# A nanobody against a Sel1 repeat protein

A tryptophan sits on a helix of the target, a Sel1 repeat family protein from Nitrosomonadales, in a mostly helical site that mixes nonpolar, polar and charged side chains. The binder is a 125-residue nanobody that meets this site with its CDR2 and CDR3 loops. Every structure and binding effect here is computed rather than measured.

Target sequence: MYHNGQGVVSDHAEAVRWWRLAAAQGNVNAQSGLGVMYGNGKGVTRDYVRAHMWFDLGAASGSTDSANNRDLIAKRMTPKQIAEAQRVAAECKNKSFKGCD

Starting binder: QVQLVESGGGSVQAGGSLRLSCAASGRTVSSLNMAWFRQAPGKERENVAVILSSGGRTYYAESVKGRFTISRDNAKNTVYLQMNSLKPEDTAVYYCAAERDDNIVVSHAFLYDYWGQGTQVTVSS

Here is the predicted structure of the unmutated complex.
């Protein structure tokens, strides 16, 4: 009988890999998913700037979850971190989501 | 570990109401992000509502906003889904789910660690 905790961690790393590919193609659900993964440190090291960036991009495409999470994560960030997240989000959108992670 | 048991499902006519319950054991519901998901036949499991552990903030899918309310009762270690103005499109198996993350709304079912067995809701026209 295998322990679920170990299998869950492995699945998170795989989800990050697949969501990076889909997010680069503009997939809104994948952009939201990456935001969660960076915000919680699942499958990647926690990074609020990257979480905010991906949530911001998902929100721009109409994701309510992304908009809510962007605002929640912003409360844990400095103004400098938020400005950086906004800058990289704009840059990422200008590059059609390529090379943003 | 966390165990979740749903109840309160059943059949109801369109426009009716049902209240689902999710009794938790193993951890207090105030220490978990709790969510309701639903799955109609042949469709993917979708998030319906989330209640965050910190502050008890709630979030809803657009399709149920204004009709469904998620809440929790810490004394009974139970989370509820009050479903009003039910539509045939709400017919599904409803699942309670839990995860230990903080301050982030998680709508992706894959990211939830603990699941109940589900309770059927059928809404007839």
């Amino acid at each position: 009988m295998y322990h679920n905790g170990q299998g869950v961690v492995s699945d998170h790393a795989e989800a990050v890999r697949w969501w990076r590919l889909a997010a680069a193609q503009g997939n809104v659900n994948a952009q939201s998913g990456l935001g969660v993964m960076y915000g919680n440190g699942k499958g990647v090291t926690r990074d609020y700037v990257r979480a905010h960036m991906w949530f911001d991009l998902g929100a721009a495409s109409g994701s309510t979850d992304s908009a809510n999470n962007r605002d929640l994560i912003a409360k844990r960030m400095t103004p400098k971190q938020i400005a950086e997240a906004q800058r990289v989000a704009a840059e990422c959108k200008n590059k059609s989501f390529k090379g943003c992670d | 570990q966390v165990q979740l048991v749903e109840s309160g499902g059943g059949s109801v006519q369109a426009g009716g109401s049902l209240r689902l319950s999710c009794a938790a054991s193993g951890r207090t519901v105030s220490s978990l992000n709790m969510a309701w998901f639903r799955q109609a036949p042949g469709k993917e499991r979708e998030n319906v509502a989330v209640i965050l552990s910190s502050g008890g903030r709630t979030y809803y899918a657009e399709s149920v906003k204004g009709r469904f309310t998620i809440s929790r009762d810490n004394a009974k270690n139970t989370v509820y889904l009050q479903m009003n103005s039910l539509k045939p499109e709400d017919t599904a198996v409803y699942y309670c789910a839990a995860e230990r993350d903080d301050n982030i709304v998680v709508s992706h079912a894959f990211l939830y660690d603990y699941w109940g067995q589900g309770t059927q809701v059928t809404v007839s026209s």

Numbering runs sequentially along each chain, without an antibody scheme. Each variant mutates the reference, the best binder so far, and is compared with it.

## CDR2 and the middle of CDR3

Does L52P cost us anything in binding to the target?

Prediction: Yes, binding weakens. Binder L52, in CDR2, only grazes target L72, yet the variant has no reliable placement. Proline may distort the backbone that supports the loop.

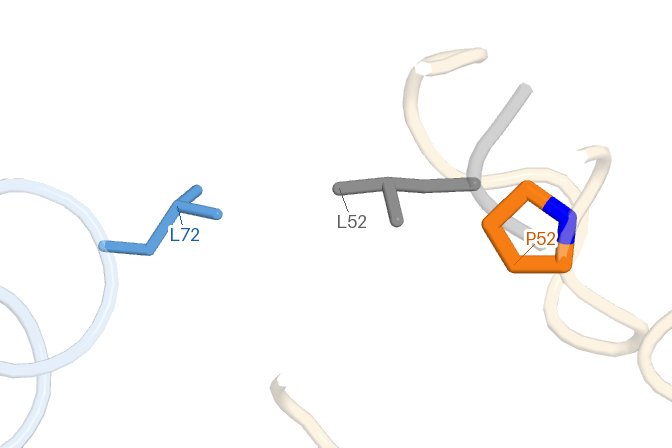
L52P beside target L72, with the old side chain gray, the new one orange and the target residue blue. Only one of the repeated predictions is pictured each time, with dashes for its possible hydrogen bonds; the text counts only contacts that most of the models share.

Is binding worse or better with N103D and V105D?

Prediction: Far worse. In CDR3, N103 brushes target L72 and R76, while V105 lies against target N69 and forms a backbone hydrogen bond to it. No convincing complex emerges. Burying new negative charge may be costly, but neither mutation is isolated.

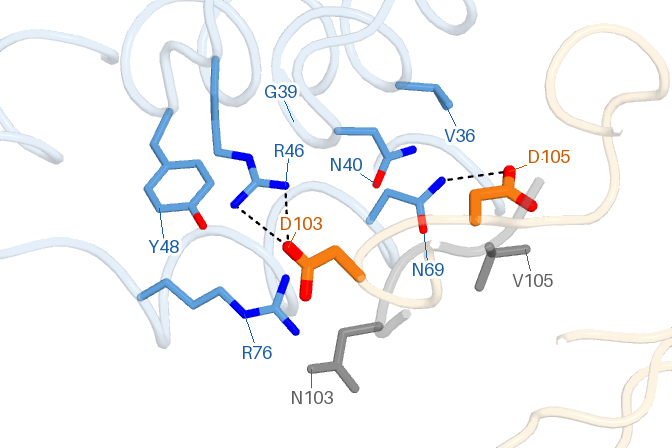
N103D and V105D, with target residues including N40, N69 and R76.

Hypothetically, would D102S and H108Y make binding worse or better?

Prediction: Better, and both mutations enter the reference. Binder position 102 trades a salt bridge with target R76 for light contact with target N40. Like the histidine, Y108 meets target W19 and G33, but it exchanges target S32 packing and N29 hydrogen bonds for target V36.

The binder shifts: L52 settles against target L72, Y59 moves from target N68 to D65, and D101 leaves target N40 and K42. The larger ring may suit this nonpolar patch, though either mutation could supply the gain.

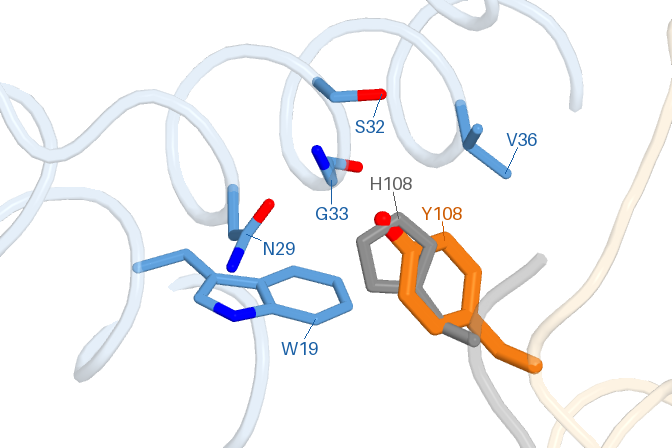
H108Y among target W19, N29, S32, G33 and V36.

## The nonpolar side chains of CDR3

Could you kindly tell me whether L111Q improves affinity?

Prediction: No, affinity drops sharply. Binder L111 rests on target H12 and M37. Glutamine keeps the latter contact and a backbone hydrogen bond to target K42, but loses H12. Binder Y59 also leaves target D65. A polar amide probably suits the methionine surface poorly.

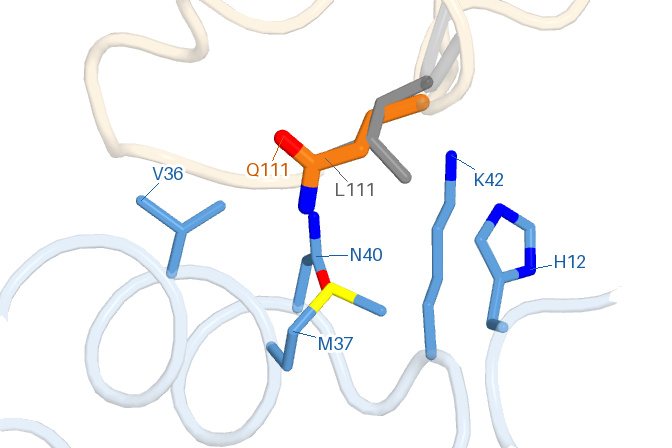
L111Q near target H12, M37 and K42.

Do D101E and F110K cost us any binding?

Prediction: Yes, a great deal. Binder F110 covers target Y2, H12, A15 and W19, whereas lysine retains only W19, and the binder shifts. Its position 101 makes only glancing contacts before and after. Losing the ring is the likelier cause, though not an isolated one.

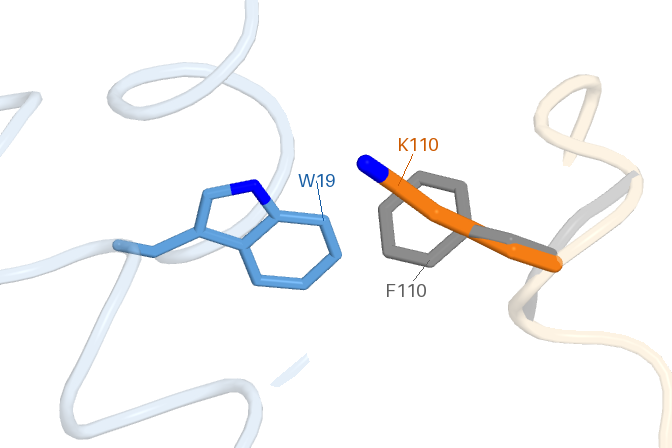
F110K beside target W19, with the old binder laid onto the new pose.

Is binding worse or better with N103P and I104R?

Prediction: Much worse. Binder N103 hydrogen-bonds to target R76, and I104 nestles among target V36, N40, N69 and I73. The variant cannot be placed with confidence. Arginine may fit that partly nonpolar surface badly, or proline may strain the loop.

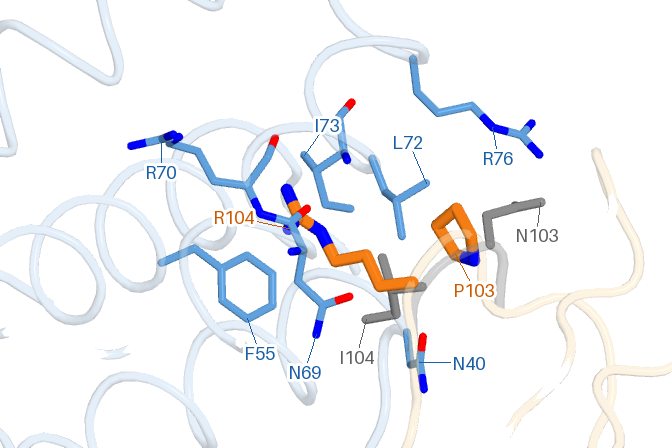
N103P and I104R laid onto the earlier pose, near target N69, I73 and R76.

## The CDR2 edge

Hypothetically, would L52F and R57H make binding worse or better?

Prediction: Far worse. Both original residues lean on target L72, and neither replacement holds a steady contact. The binder shifts, and its I104 loses target V36. Any relief of repulsion between binder R57 and target K75 appears outweighed.

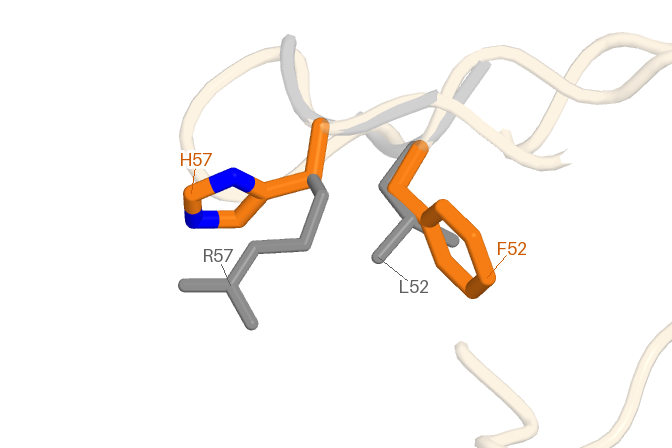
L52F and R57H, with the old binder laid onto the new pose and no target residue close enough to draw.

## Around the target's tryptophan

Could you tell me whether S102Q and Y108Q improve affinity?

Prediction: No, affinity drops. Binder Q102 gains packing against target N40 and a hydrogen bond to target R76. Binder Q108 keeps target W19 but loses G33 and V36. The polar gains apparently fail to repay the loss of the ring.

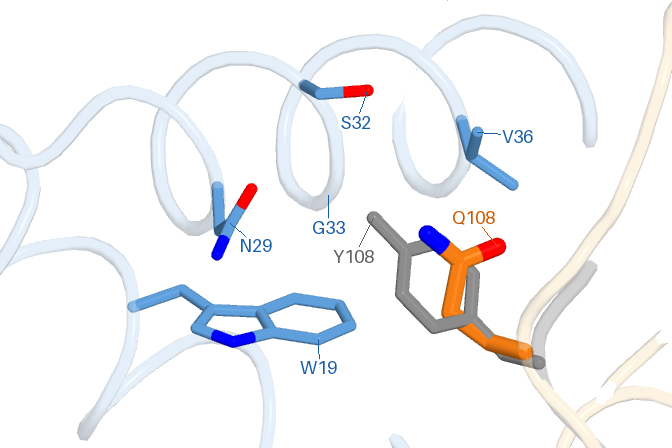
Y108Q near target W19, G33 and V36.

Do V106Y and Y108V cost us any binding?

Prediction: Yes, the loss is large. Binder V106 only skims target V36 and N40, while Y108 spans target W19, G33 and V36. No dependable arrangement results. Tyrosine might crowd position 106, and valine might leave a gap at 108.

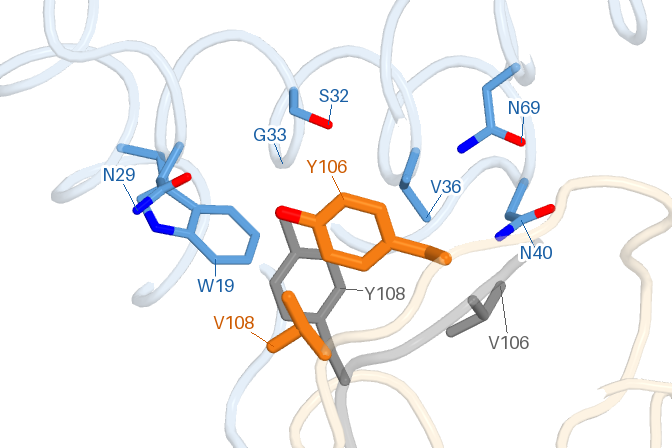
V106Y and Y108V near target W19, G33, V36 and N40.

Is binding worse or better with F110L and Y112F?

Prediction: Far worse. Binder L110 merely brushes target D11, H12 and A15, losing the ring's packing, including that against target W19. Binder position 112 has no steady contact either way. Nonpolar character alone seems insufficient at 110, although Y112F may contribute.

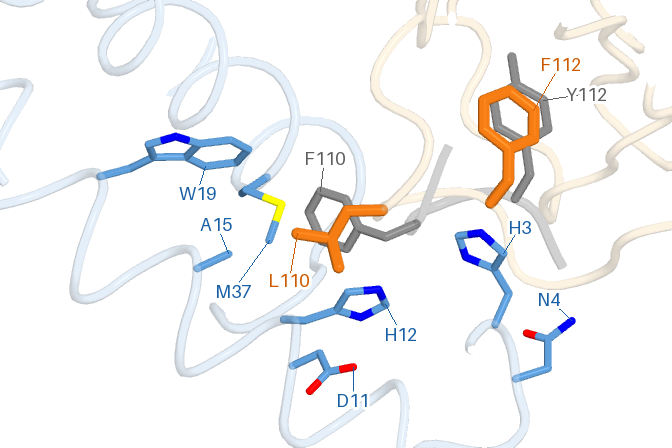
F110L and Y112F, with target residues including D11, H12, A15 and W19.

Hypothetically, would F110H and Y112N make binding worse or better?

Prediction: Much worse. The variant has no trustworthy placement. Histidine, smaller and more polar than phenylalanine, may cover target A15 and W19 poorly. Binder Y112 lacks a steady target partner but could support the loop.

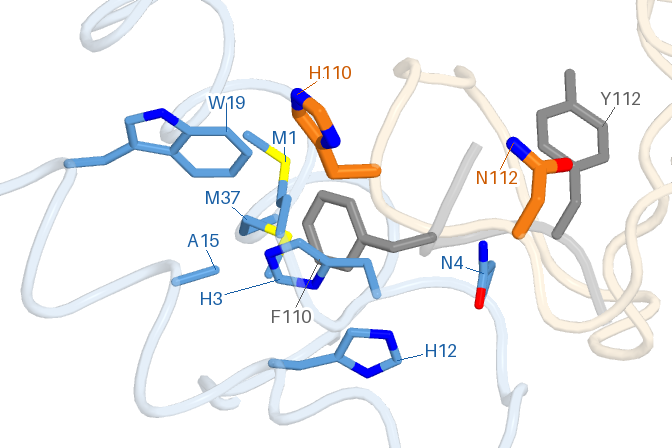
F110H and Y112N, with target residues including H12, A15 and W19.

## The flanks and center of the interface

Would you tell me whether R57K and Y112N improve affinity?

Prediction: No, it falls steeply. Binder R57 lies against target L72, and lysine preserves its positive charge near target K75. No reliable complex emerges, and the contacts do not explain so large a loss.

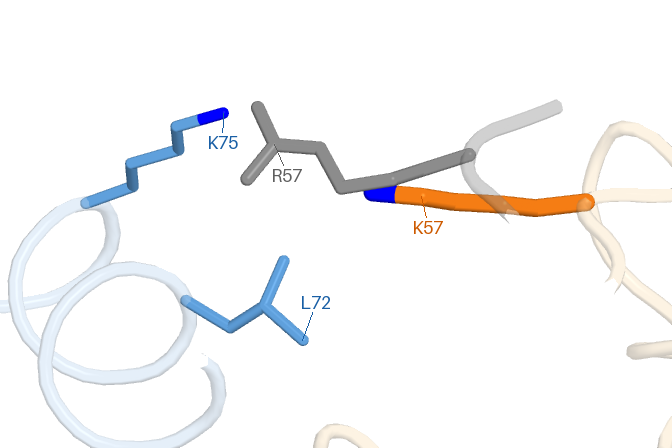
R57K near target L72 and K75.

Do Y108L and L111I cost us any binding?

Prediction: Yes, a lot. The mutations remove the ring beside target W19 and move a side-chain branch beside target H12 and M37. The binder's placement becomes uncertain. Both replacements are nonpolar, so shape probably matters at one or both positions.

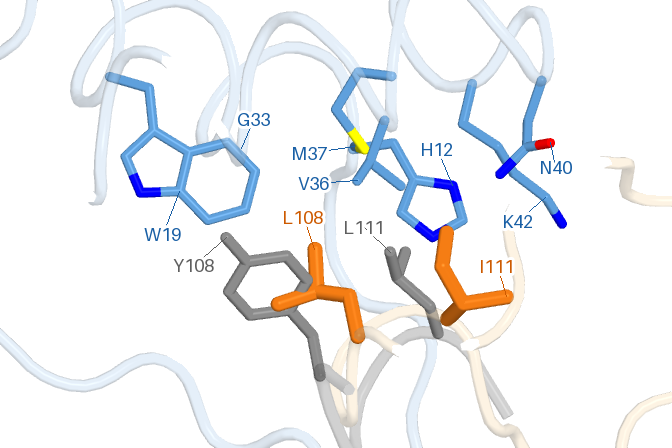
Y108L and L111I near target H12, W19, V36 and M37.

Is binding worse or better with I104N and L111V?

Prediction: Far worse. With no credible complex to inspect, the cause is uncertain. Asparagine would bring a polar group toward target V36 and I73, and valine would shorten the reach toward target M37.

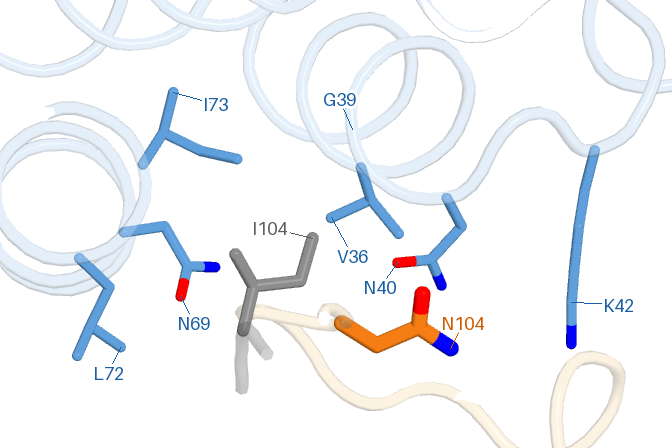
I104N laid onto the earlier pose, near target V36, N69 and I73.

## CDR3 along the target's helices

Hypothetically, would N103G make binding worse or better?

Prediction: Far better, and N103G joins the reference. Glycine gives up a hydrogen bond and packing with target R76, and binder L111 loses target H12. In return, binder E99 hydrogen-bonds to target N40, S102 packs against that same residue, and I104 reaches target F55. Glycine's backbone freedom may let its neighbors settle more closely.

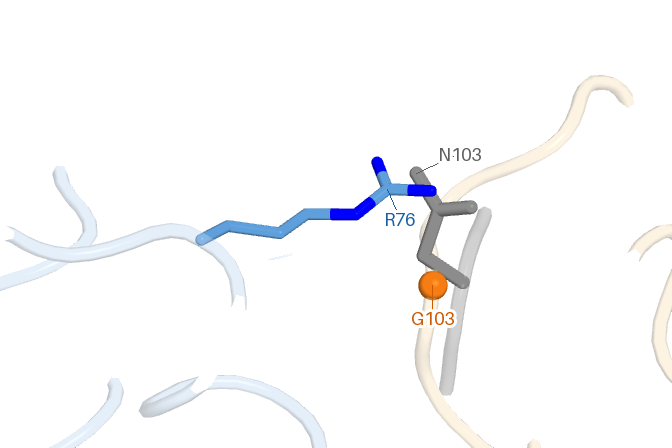
N103G beside target R76.

Could you kindly tell me whether L111Y improves affinity?

Prediction: No, it drops sharply. Tyrosine hydrogen-bonds to target N40, but loses leucine's packing with target M37 and its backbone hydrogen bond to target K42. Binder E99 switches from target N40 to K42. The ring may be too bulky for leucine's place.

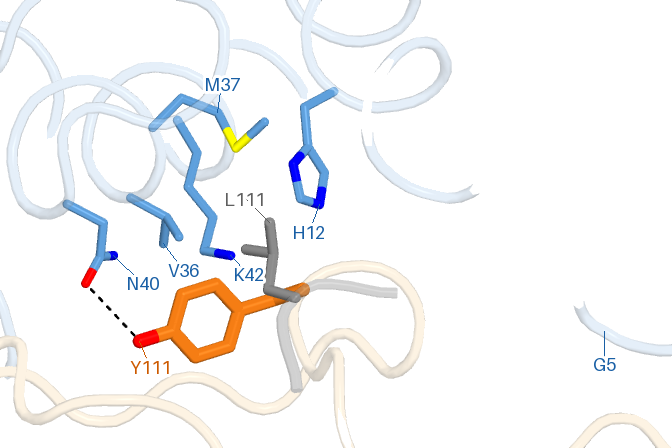
L111Y near target M37, N40 and K42.

Do Y108W and Y112H cost us any binding?

Prediction: Yes, binding weakens. Binder W108 keeps tyrosine's partners and adds target S32, while position 112 still has no steady contact. However, hydrogen bonds from binder E99 to target N40 and from binder F110 to target H12 disappear. The larger ring may displace the loop, or Y112H may unsettle it.

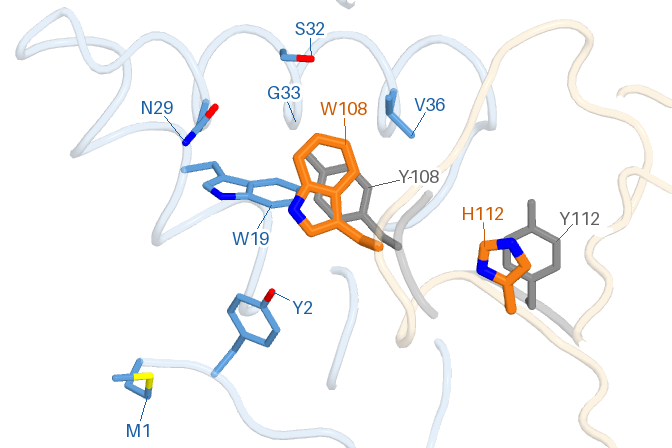
Y108W and Y112H, with target residues including W19, S32, G33 and V36.

Is binding worse or better with V105I and A109P?

Prediction: Neither; it is about unchanged, and the reference stays. Binder I105 keeps the backbone hydrogen bond to target N69, and position 109 holds no steady contact before or after. That probably explains the tolerance.

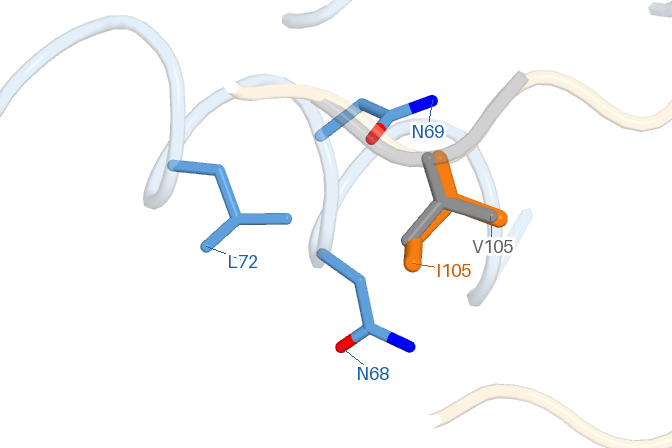
V105I near target N68, N69 and L72.

Hypothetically, would D101T and A109R make binding worse or better?

Prediction: Much worse. Binder D101 forms a salt bridge with target R76 in the reference, and threonine loses it. Binder R109 only grazes target H3 and N4. The missing charge pair, the added bulk or both could be responsible.

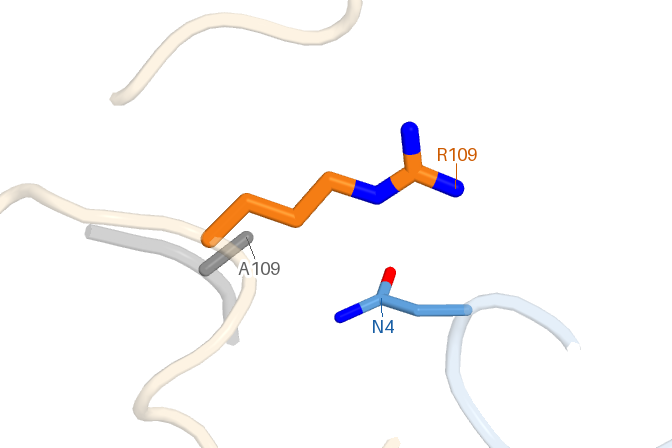
A109R beside target N4.

## The whole interface

The best design carries D102S, N103G and H108Y. It is predicted to bind far better than the start, with a confidently modelled interface.

Final binder: QVQLVESGGGSVQAGGSLRLSCAASGRTVSSLNMAWFRQAPGKERENVAVILSSGGRTYYAESVKGRFTISRDNAKNTVYLQMNSLKPEDTAVYYCAAERDSGIVVSYAFLYDYWGQGTQVTVSS

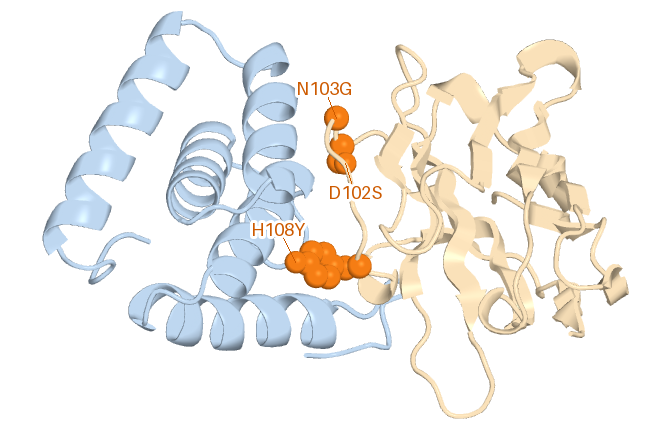
The final complex, with the target pale blue, the binder pale orange and side chains that differ from the start as orange spheres.

The predictions favor a closely fitted, largely nonpolar CDR3 core. Binder I104 lies against target V36, F55 and I73; binder Y108 against target W19, G33 and V36; binder F110 against target H12, A15, W19 and M37; and binder L111 against target M37 and K42. Single mutations support leucine at 111 and glycine at 103, while the other CDR3 preferences rest on paired changes.

Around that core, the models favor small residues at 102 and 103, a backbone hydrogen bond from 105 to target N69, and acidic binder residues D101 and D113 opposite target R76 and K42. In CDR2, L52 and Y59 rest on target L72 and D65.

The predictions argue against polar or charged replacements in the core, resizing its side chains even with nonpolar ones, and proline at 52. Binder Y112 is also best retained, since every variant that changes it fares worse, though always alongside another mutation. An added hydrogen bond appears a poor trade for lost core packing.